# A long oily helix against LptA: a binder design walkthrough

The target is LptA from Psychrobacter, a periplasmic protein that helps carry lipopolysaccharide toward the outer membrane. The binder is a minibinder of 69 residues. All the structures and outcomes below are computed, not measured, so the predicted effects on binding may be wrong.

Target sequence: MLPLYSQALPSDANQEIKLLADKATYSERTGVTSYSGNVIITQGTLKLTADNITVNLSQQRSINSAVATGRPATMQQVVTQEKGLAKGQANEIEYNAVNGIITLKGNAKLTQNGASFAGNVIRYSLKAGDVEATAGSSQRVELILPPSSNTNQSGIR

Starting design: SSSSDSERLELIILLALAKFIYIIQKFMYRIIYLAFGGSPSERKELEEFQREMEEAMEKAEAKLKEAAS

Computed backbone of the complex, before any changes:
Amino acid sequence: MLPLYSQALPSDANQEIKLLADKATYSERTGVTSYSGNVIITQGTLKLTADNITVNLSQQRSINSAVATGRPATMQQVVTQEKGLAKGQANEIEYNAVNGIITLKGNAKLTQNGASFAGNVIRYSLKAGDVEATAGSSQRVELILPPSSNTNQSGIR
Amino acid sequence: SSSSDSERLELIILLALAKFIYIIQKFMYRIIYLAFGGSPSERKELEEFQREMEEAMEKAEAKLKEAAS
């Protein structure tokens, strides 16, 4: 359900999580949960698609790591009312709790309202707040920003 | 009441999924703001949304702990 323009947006966090997959399994021995076969996950405006997702939880129920793979794996969400729908993609999306880094690997791209940020690999540190994008053999790092009209750029309001 | 093995497995699978989604949402909010810029009012909106996500995660963890006890 999309939020109405005249109401306070309900948080996606308060919406039902729906999972569609061919298979979902959990291994007691390893602590790994796997979701495979045309995986589609939704929660409110969030939608994630992948061929396969694995999530490793520690014994304390903390996430140790997660990997999503697809052709590409995709994600989208309405992040704010002003920015609207944001989309991301990569052949592999990895999270590693040891260093707090999320890595989008293979034709990685983020888009929002005509703007885009792309590379072969995009890494983001949840701990440091740093972002890095790197080129591949045939793909340059690319940032596209549309002309500003009402955004806070260079003091324009 | 105590949970069955089937109910426990379902809760673990859902918790793992919820934690993964939380990380993805946290990433989406932060990277979009960082890469494409944002306003002070958007930053406040993002911070409130993140707070709501954290509260929902605490509730999900509490349900699993209760079912496992």

The binder is two helices joined by a short loop. Helix 1 does most of the work: its oily side chains lie along target strands lined with residues such as L48, V55, M75, L104 and V131. Near its start, R8 forms a salt bridge with the target's E28. Near its end, F36 sits among L110, F117, L143 and L145. Helix 2 touches less of the target, mainly through E42, which forms a salt bridge with the target's K83, and through a few residues near the target's S11, D12 and A13.

Each variant below is compared with the incumbent, the best design so far, which at first is the starting design.

## A16L

A16 lies mid-helix 1, a small side chain against the target's T33, V55 and L57. The swap to leucine keeps the spot oily but adds bulk.

The variant comes out behind in the prediction, and A16 stays. L16 keeps only L57, and neighboring L17 loses its backbone hydrogen bond to the target's Y35. The likely reason is size: the larger side chain seems not to fit where alanine did.

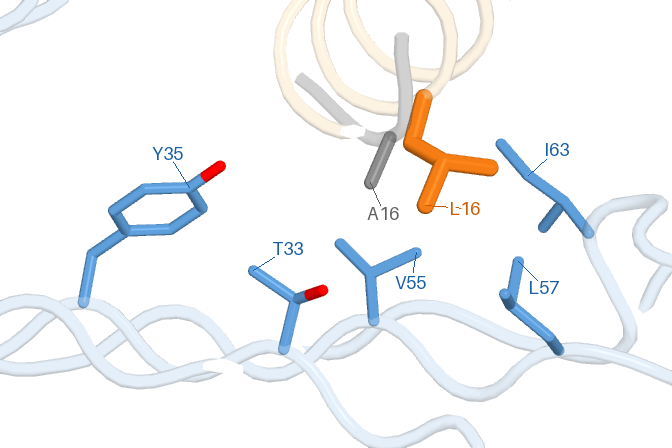
Close-up of A16L, with the old side chain gray, the new one orange and the target's T33, Y35, V55, L57 and I63 blue. In every panel, a dashed line is a polar contact in that particular model; the text follows the consensus of the predictions, so the two can differ.

## G37A + A56E

Two swaps come together here. G37, in the loop after helix 1, makes a backbone hydrogen bond to the target's K83. A56, on helix 2, only grazes the target's A13.

Predicted affinity is far lower, so neither swap is kept. A37 has lost the bond to K83, while E56 sits loosely near A13 and N14. The lost bond may contribute, but the two swaps were never separated, so the blame can't be assigned.

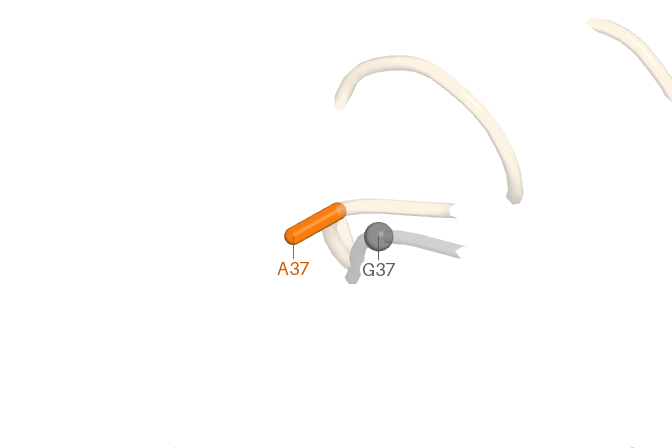
Close-up of G37A, with no target residue near enough to be drawn.

## A18V

A18, on helix 1, lies at the edge of the contact, just reaching the target's I17. Valine is slightly larger and still oily.

The modelled interaction is about as strong as before, and the incumbent stands. V18 has the same slight contact with I17. With so little of the side chain engaged, a small change in size probably matters little.

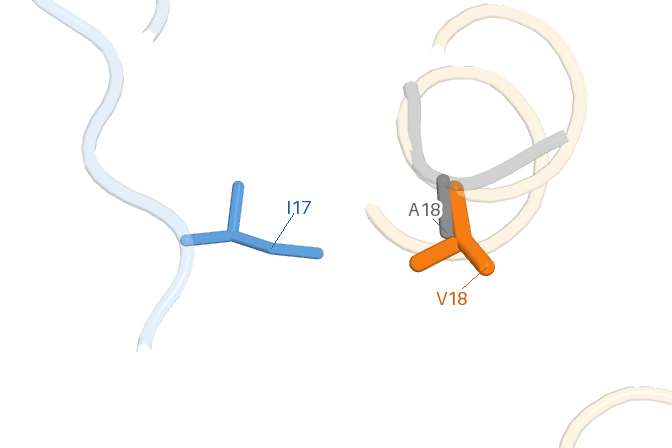
Close-up of A18V beside the target's I17.

## I13L

I13, near the start of helix 1, rests against the target's Y26, T33 and Y35, and its backbone hydrogen-bonds to Y35. Leucine has the same number of carbons in a different arrangement.

The variant draws level with the incumbent in silico and is not carried forward. L13 keeps T33, Y35 and the backbone bond, and trades Y26 for A24. Two oily side chains of equal size appear interchangeable here.

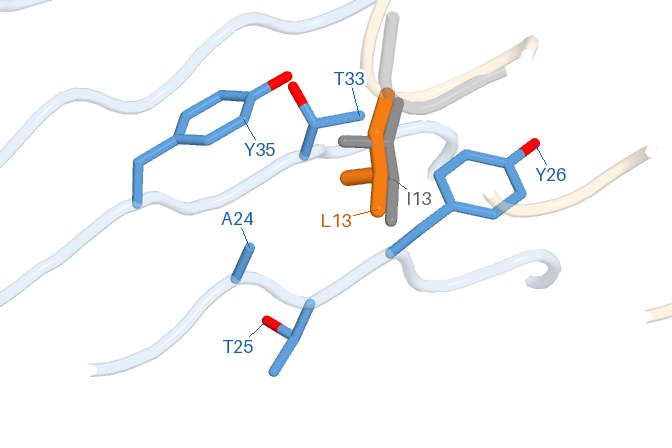
Close-up of I13L with the target's A24, T25, Y26, T33 and Y35.

## F36Y

F36, at the end of helix 1, is surrounded by the target's L110, T111, Q112, A115, S116, F117, L143 and L145. Tyrosine keeps the ring and adds a hydroxyl.

This variant underperforms in silico, and F36 stays. The Y36 side chain gains a hydrogen bond to the backbone of Q112, but otherwise keeps only Q112 and A115. The new bond seems not to repay the oily contact lost when a polar group enters this pocket.

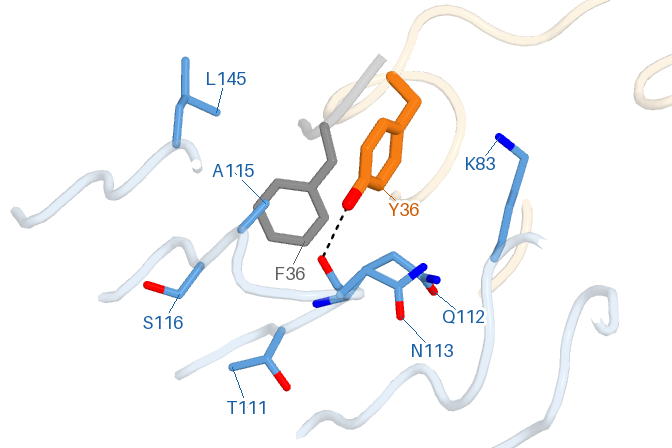
Close-up of F36Y with the target's K83, T111, Q112, N113, A115, S116 and L145.

## L9N

L9, in the first turns of helix 1, leans on the target's Y26. Asparagine replaces an oily side chain with a polar one.

Predicted affinity barely moves, and the swap is not adopted. N9 still touches Y26. A tyrosine offers both an oily ring and a polar hydroxyl, which may be why it accepts either neighbor.

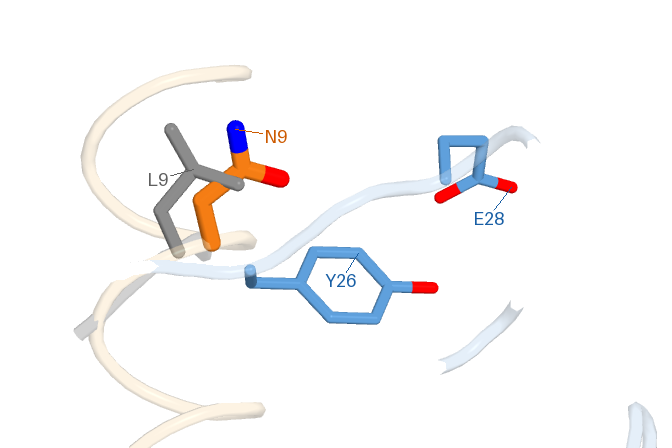
Close-up of L9N with the target's Y26 and E28.

## I24Y

I24, midway along helix 1, contacts the target's L48 and M75. Tyrosine is much larger and brings a hydroxyl.

The modelled interaction gets much weaker, and I24 stays. Y24 actually gains contacts, reaching L46 as well as L48 and M75, and its side chain hydrogen-bonds to the backbone of Q76. Next door, however, Q25 loses both its hydrogen bond to the target's Q77 and its contact with it. The bulky ring probably disturbs its surroundings more than its own contacts repay.

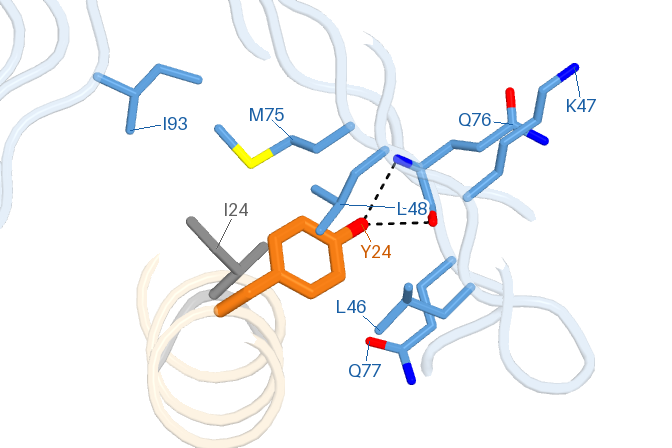
Close-up of I24Y with the target's L46, K47, L48, M75, Q76, Q77 and I93.

## L15S

L15, on helix 1, lies against the target's R61. Serine is smaller and polar.

The two designs are nearly tied in the prediction, and L15 stays. S15 makes no lasting contact with the target. An oily side chain beside a charged arginine may have been adding little to begin with.

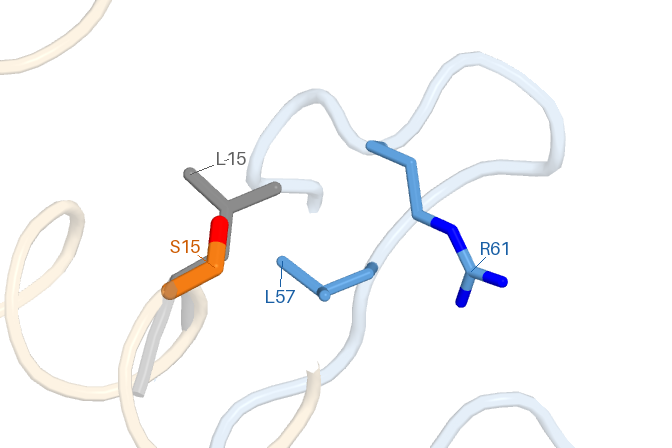
Close-up of L15S with the target's L57 and R61.

## F27V + A68I

F27, on helix 1, fills a space between the target's M75, I102, L104, L110 and Y124. A68, near the end of helix 2, has no settled contact. Both change at once, to valine and isoleucine.

Predicted affinity drops sharply, and neither swap is kept. The model no longer settles on a reliable binding position, so there are no new contacts to read. Valine is far smaller than phenylalanine and may leave a gap, but the pair was never split, so that remains a suspicion.

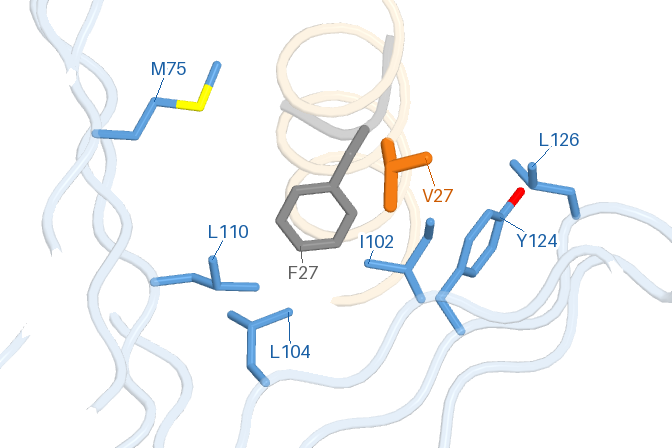
Close-up of F27V with the target's M75, I102, L104, L110, Y124 and L126.

## L46N

L46, on helix 2, lightly brushes the target's V79 and T80. Asparagine is similar in size but polar.

The variant performs about as well as the incumbent in silico, and L46 stays. N46 has no lasting contact, while the binder's Y29 now reaches T80. The original touch was so light that losing it probably costs little.

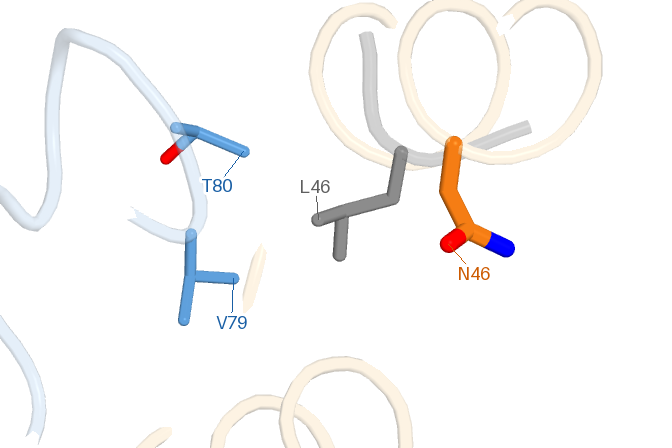
Close-up of L46N with the target's V79 and T80.

## F36Q

Position 36 is tested again, with its ring still among L110, F117, L143, L145 and their neighbors on the target. Glutamine removes the ring and puts a polar amide there.

The variant falls far behind in the prediction, and F36 stays. The modelled complex has no dependable pose, so its contacts can't be read. Burying a polar amide among oily target residues is a plausible cause.

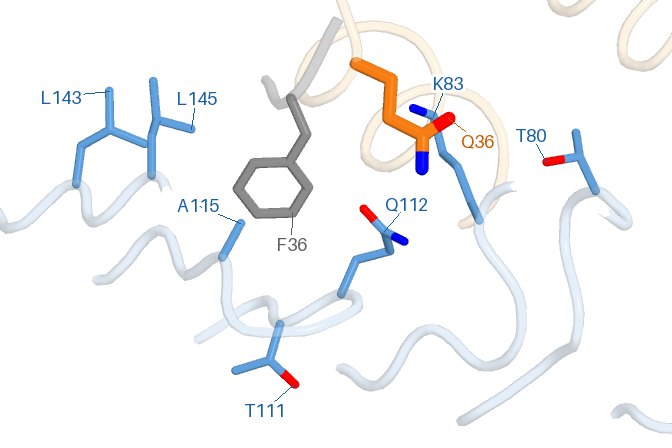
Close-up of F36Q, the variant laid onto the earlier design's pose, with the target's T80, K83, T111, Q112, A115, L143 and L145.

## L17T

L17, on helix 1, touches the target's I17, L19, Y35 and I41, and its backbone hydrogen-bonds to Y35. Threonine is smaller and carries a hydroxyl.

Predicted affinity is much the same, and the incumbent stands. T17 keeps I41 and the backbone bond, loses I17 and L19, and gains a side-chain hydrogen bond to Y35. That polar gain may offset the lost oily contact.

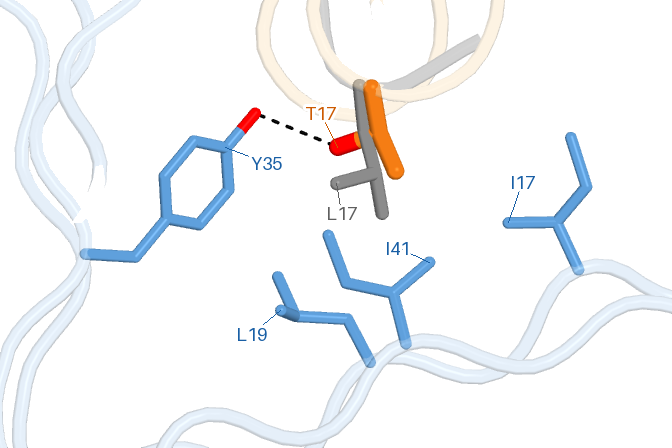
Close-up of L17T with the target's I17, L19, Y35 and I41.

## F36W

Here the F36 pocket meets a larger aromatic ring. Tryptophan remains mostly oily, so this swap tests size more than polarity.

The modelled interaction gets weaker, and F36 stays. W36 keeps only A115 out of the eight target residues that phenylalanine touched. The pocket probably has no room for the larger ring.

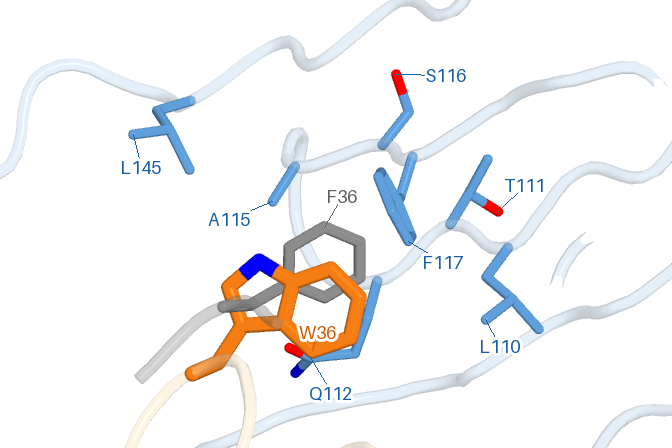
Close-up of F36W with the target's L110, T111, Q112, A115, S116, F117 and L145.

## F49Q

F49, on helix 2, places an aromatic ring against the target's D12. Glutamine is polar and uncharged.

The variant outperforms the incumbent in silico, and Q49 is carried forward. Q49 has no lasting contact with the target, so the contacts don't explain the gain. One possibility is that an oily ring was poorly matched to a charged aspartate.

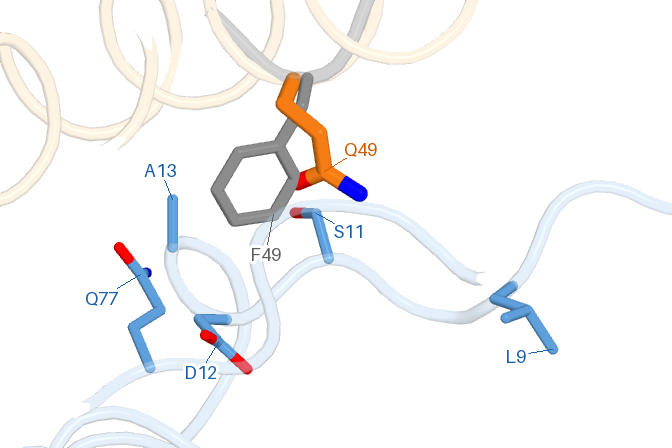
Close-up of F49Q with the target's L9, S11, D12, A13 and Q77.

## I32L

In the incumbent, now with Q49, I32 on helix 1 touches the target's V79, K83, A86 and Q112. Leucine is equally oily and equal in size, but branches differently.

This one comes out behind in the prediction, and I32 stays. L32 keeps A86 and Q112 but loses V79 and K83, and nearby Q25 loses its hydrogen bond to the target's Q43. Side-chain shape seems to matter here, even with oiliness unchanged.

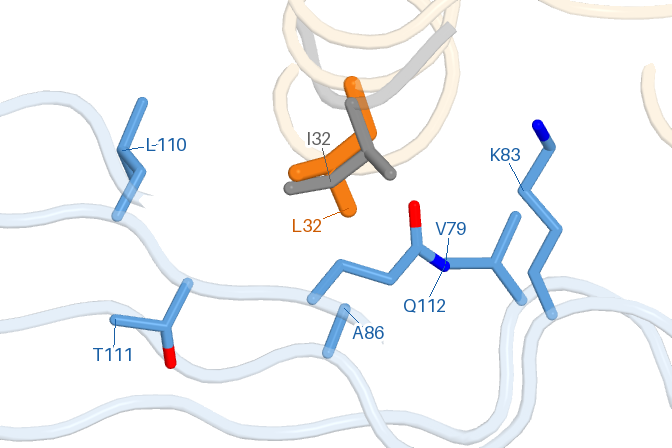
Close-up of I32L with the target's V79, K83, A86, L110, T111 and Q112.

## L34K

L34, near the end of helix 1, rests on the target's Y124 and V131. Lysine is longer and positively charged.

Predicted affinity holds steady, and L34 stays. K34 still touches both residues, and its side chain adds a hydrogen bond to the backbone of G129. The long chain may supply enough oily contact to make up for its charge.

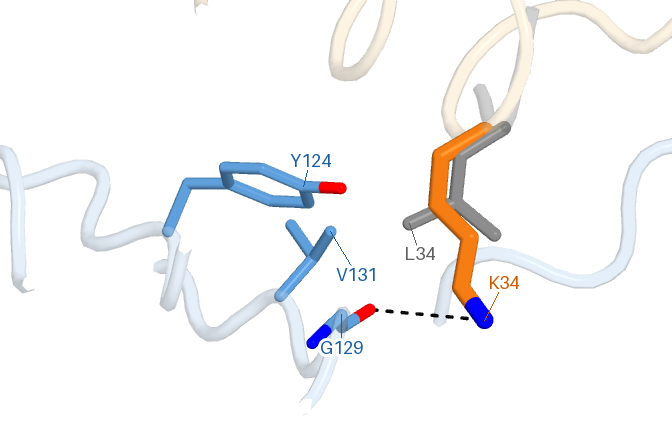
Close-up of L34K with the target's Y124, G129 and V131.

## I13L + Q49R

I13L returns, this time with a second change at position 49. I13 touches the target's Y26 and Y35 and keeps its backbone bond to Y35, while Q49 has no lasting contact. Arginine there would add a positive charge.

Predicted affinity is higher, and both swaps are carried forward. L13 now reaches T33 as well as Y26 and Y35, with the backbone bond intact. R49 only skims the target's L9 and shows no salt bridge with D12. I13L alone made little difference in the starting design, and Q49R was never tried alone, so the credit stays with the pair.

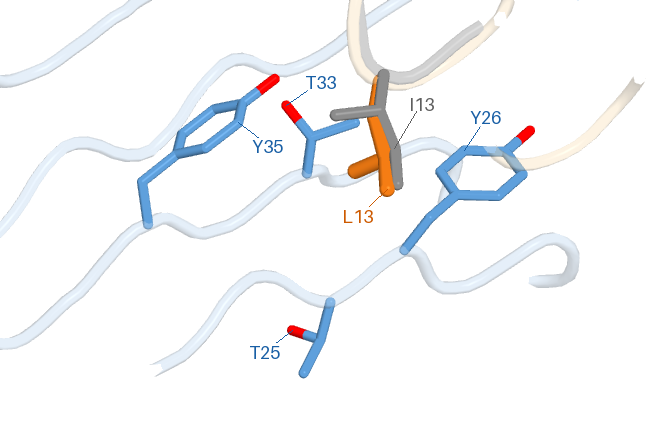
Close-up of I13L with the target's T25, Y26, T33 and Y35.

## K19I

K19, on helix 1, touches the target's S62 and I63, and its side chain hydrogen-bonds to the backbone of R61. Isoleucine gives up both that bond and the positive charge.

The modelled interaction gets stronger, and I19 is carried forward. It settles against I63, while L13 gains A24 and T25. An oily side chain suits I63, and removing a positive charge near R61 may also help.

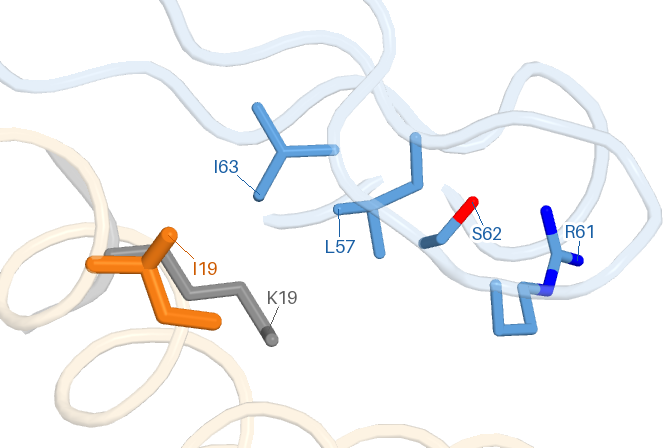
Close-up of K19I with the target's L57, R61, S62 and I63.

## The overall best

The best design is the incumbent after K19I. It differs from the start by I13L, K19I and F49R, the last reached by way of glutamine, and its predicted affinity is far higher than that of the starting design.

Final design: SSSSDSERLELILLLALAIFIYIIQKFMYRIIYLAFGGSPSERKELEERQREMEEAMEKAEAKLKEAAS

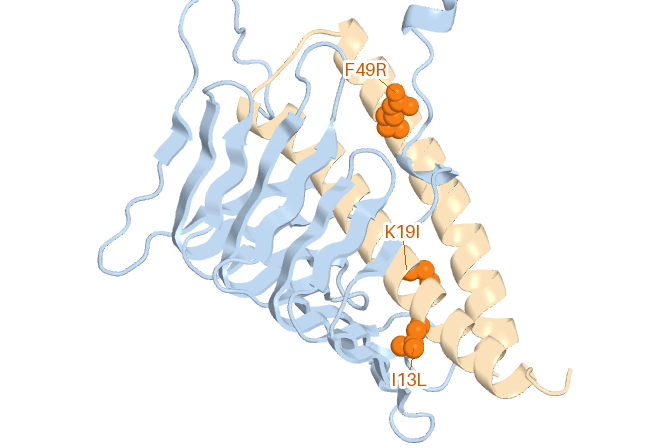
The whole final complex, with the target pale blue, the binder pale orange and the side chains that differ from the start as orange spheres.

## What this target wants from a binder

The predictions favor one long, oily helix laid along the target's strands, with each side chain matched in size to its spot. Position 36 gives the clearest lesson: phenylalanine is favored over tyrosine, tryptophan and glutamine, so the pocket around L110, A115 and F117 appears to want a ring that is neither polar nor larger. Position 16 favors alanine over leucine, position 24 isoleucine over tyrosine, and position 32 isoleucine over leucine. At position 19, beside I63 and R61, an oily isoleucine is preferred to a charged lysine.

Other positions look forgiving. Single swaps at 9, 15, 17, 18, 34 and 46 changed little, as did I13L when tried alone. On helix 2, position 49 favors glutamine over phenylalanine near D12, while arginine was tested only alongside I13L.

Some advice must stay tentative. Keeping F27 and G37 looks prudent, but each was changed only with a partner. The salt bridges from R8 to E28 and from E42 to K83 persist in the final model, though neither was tested. What the predictions advise against is extra bulk at positions 16 and 24, and polar groups in the pocket that holds F36. They also show that a new hydrogen bond may not repay lost fit, as Y36 and Y24 both suggest.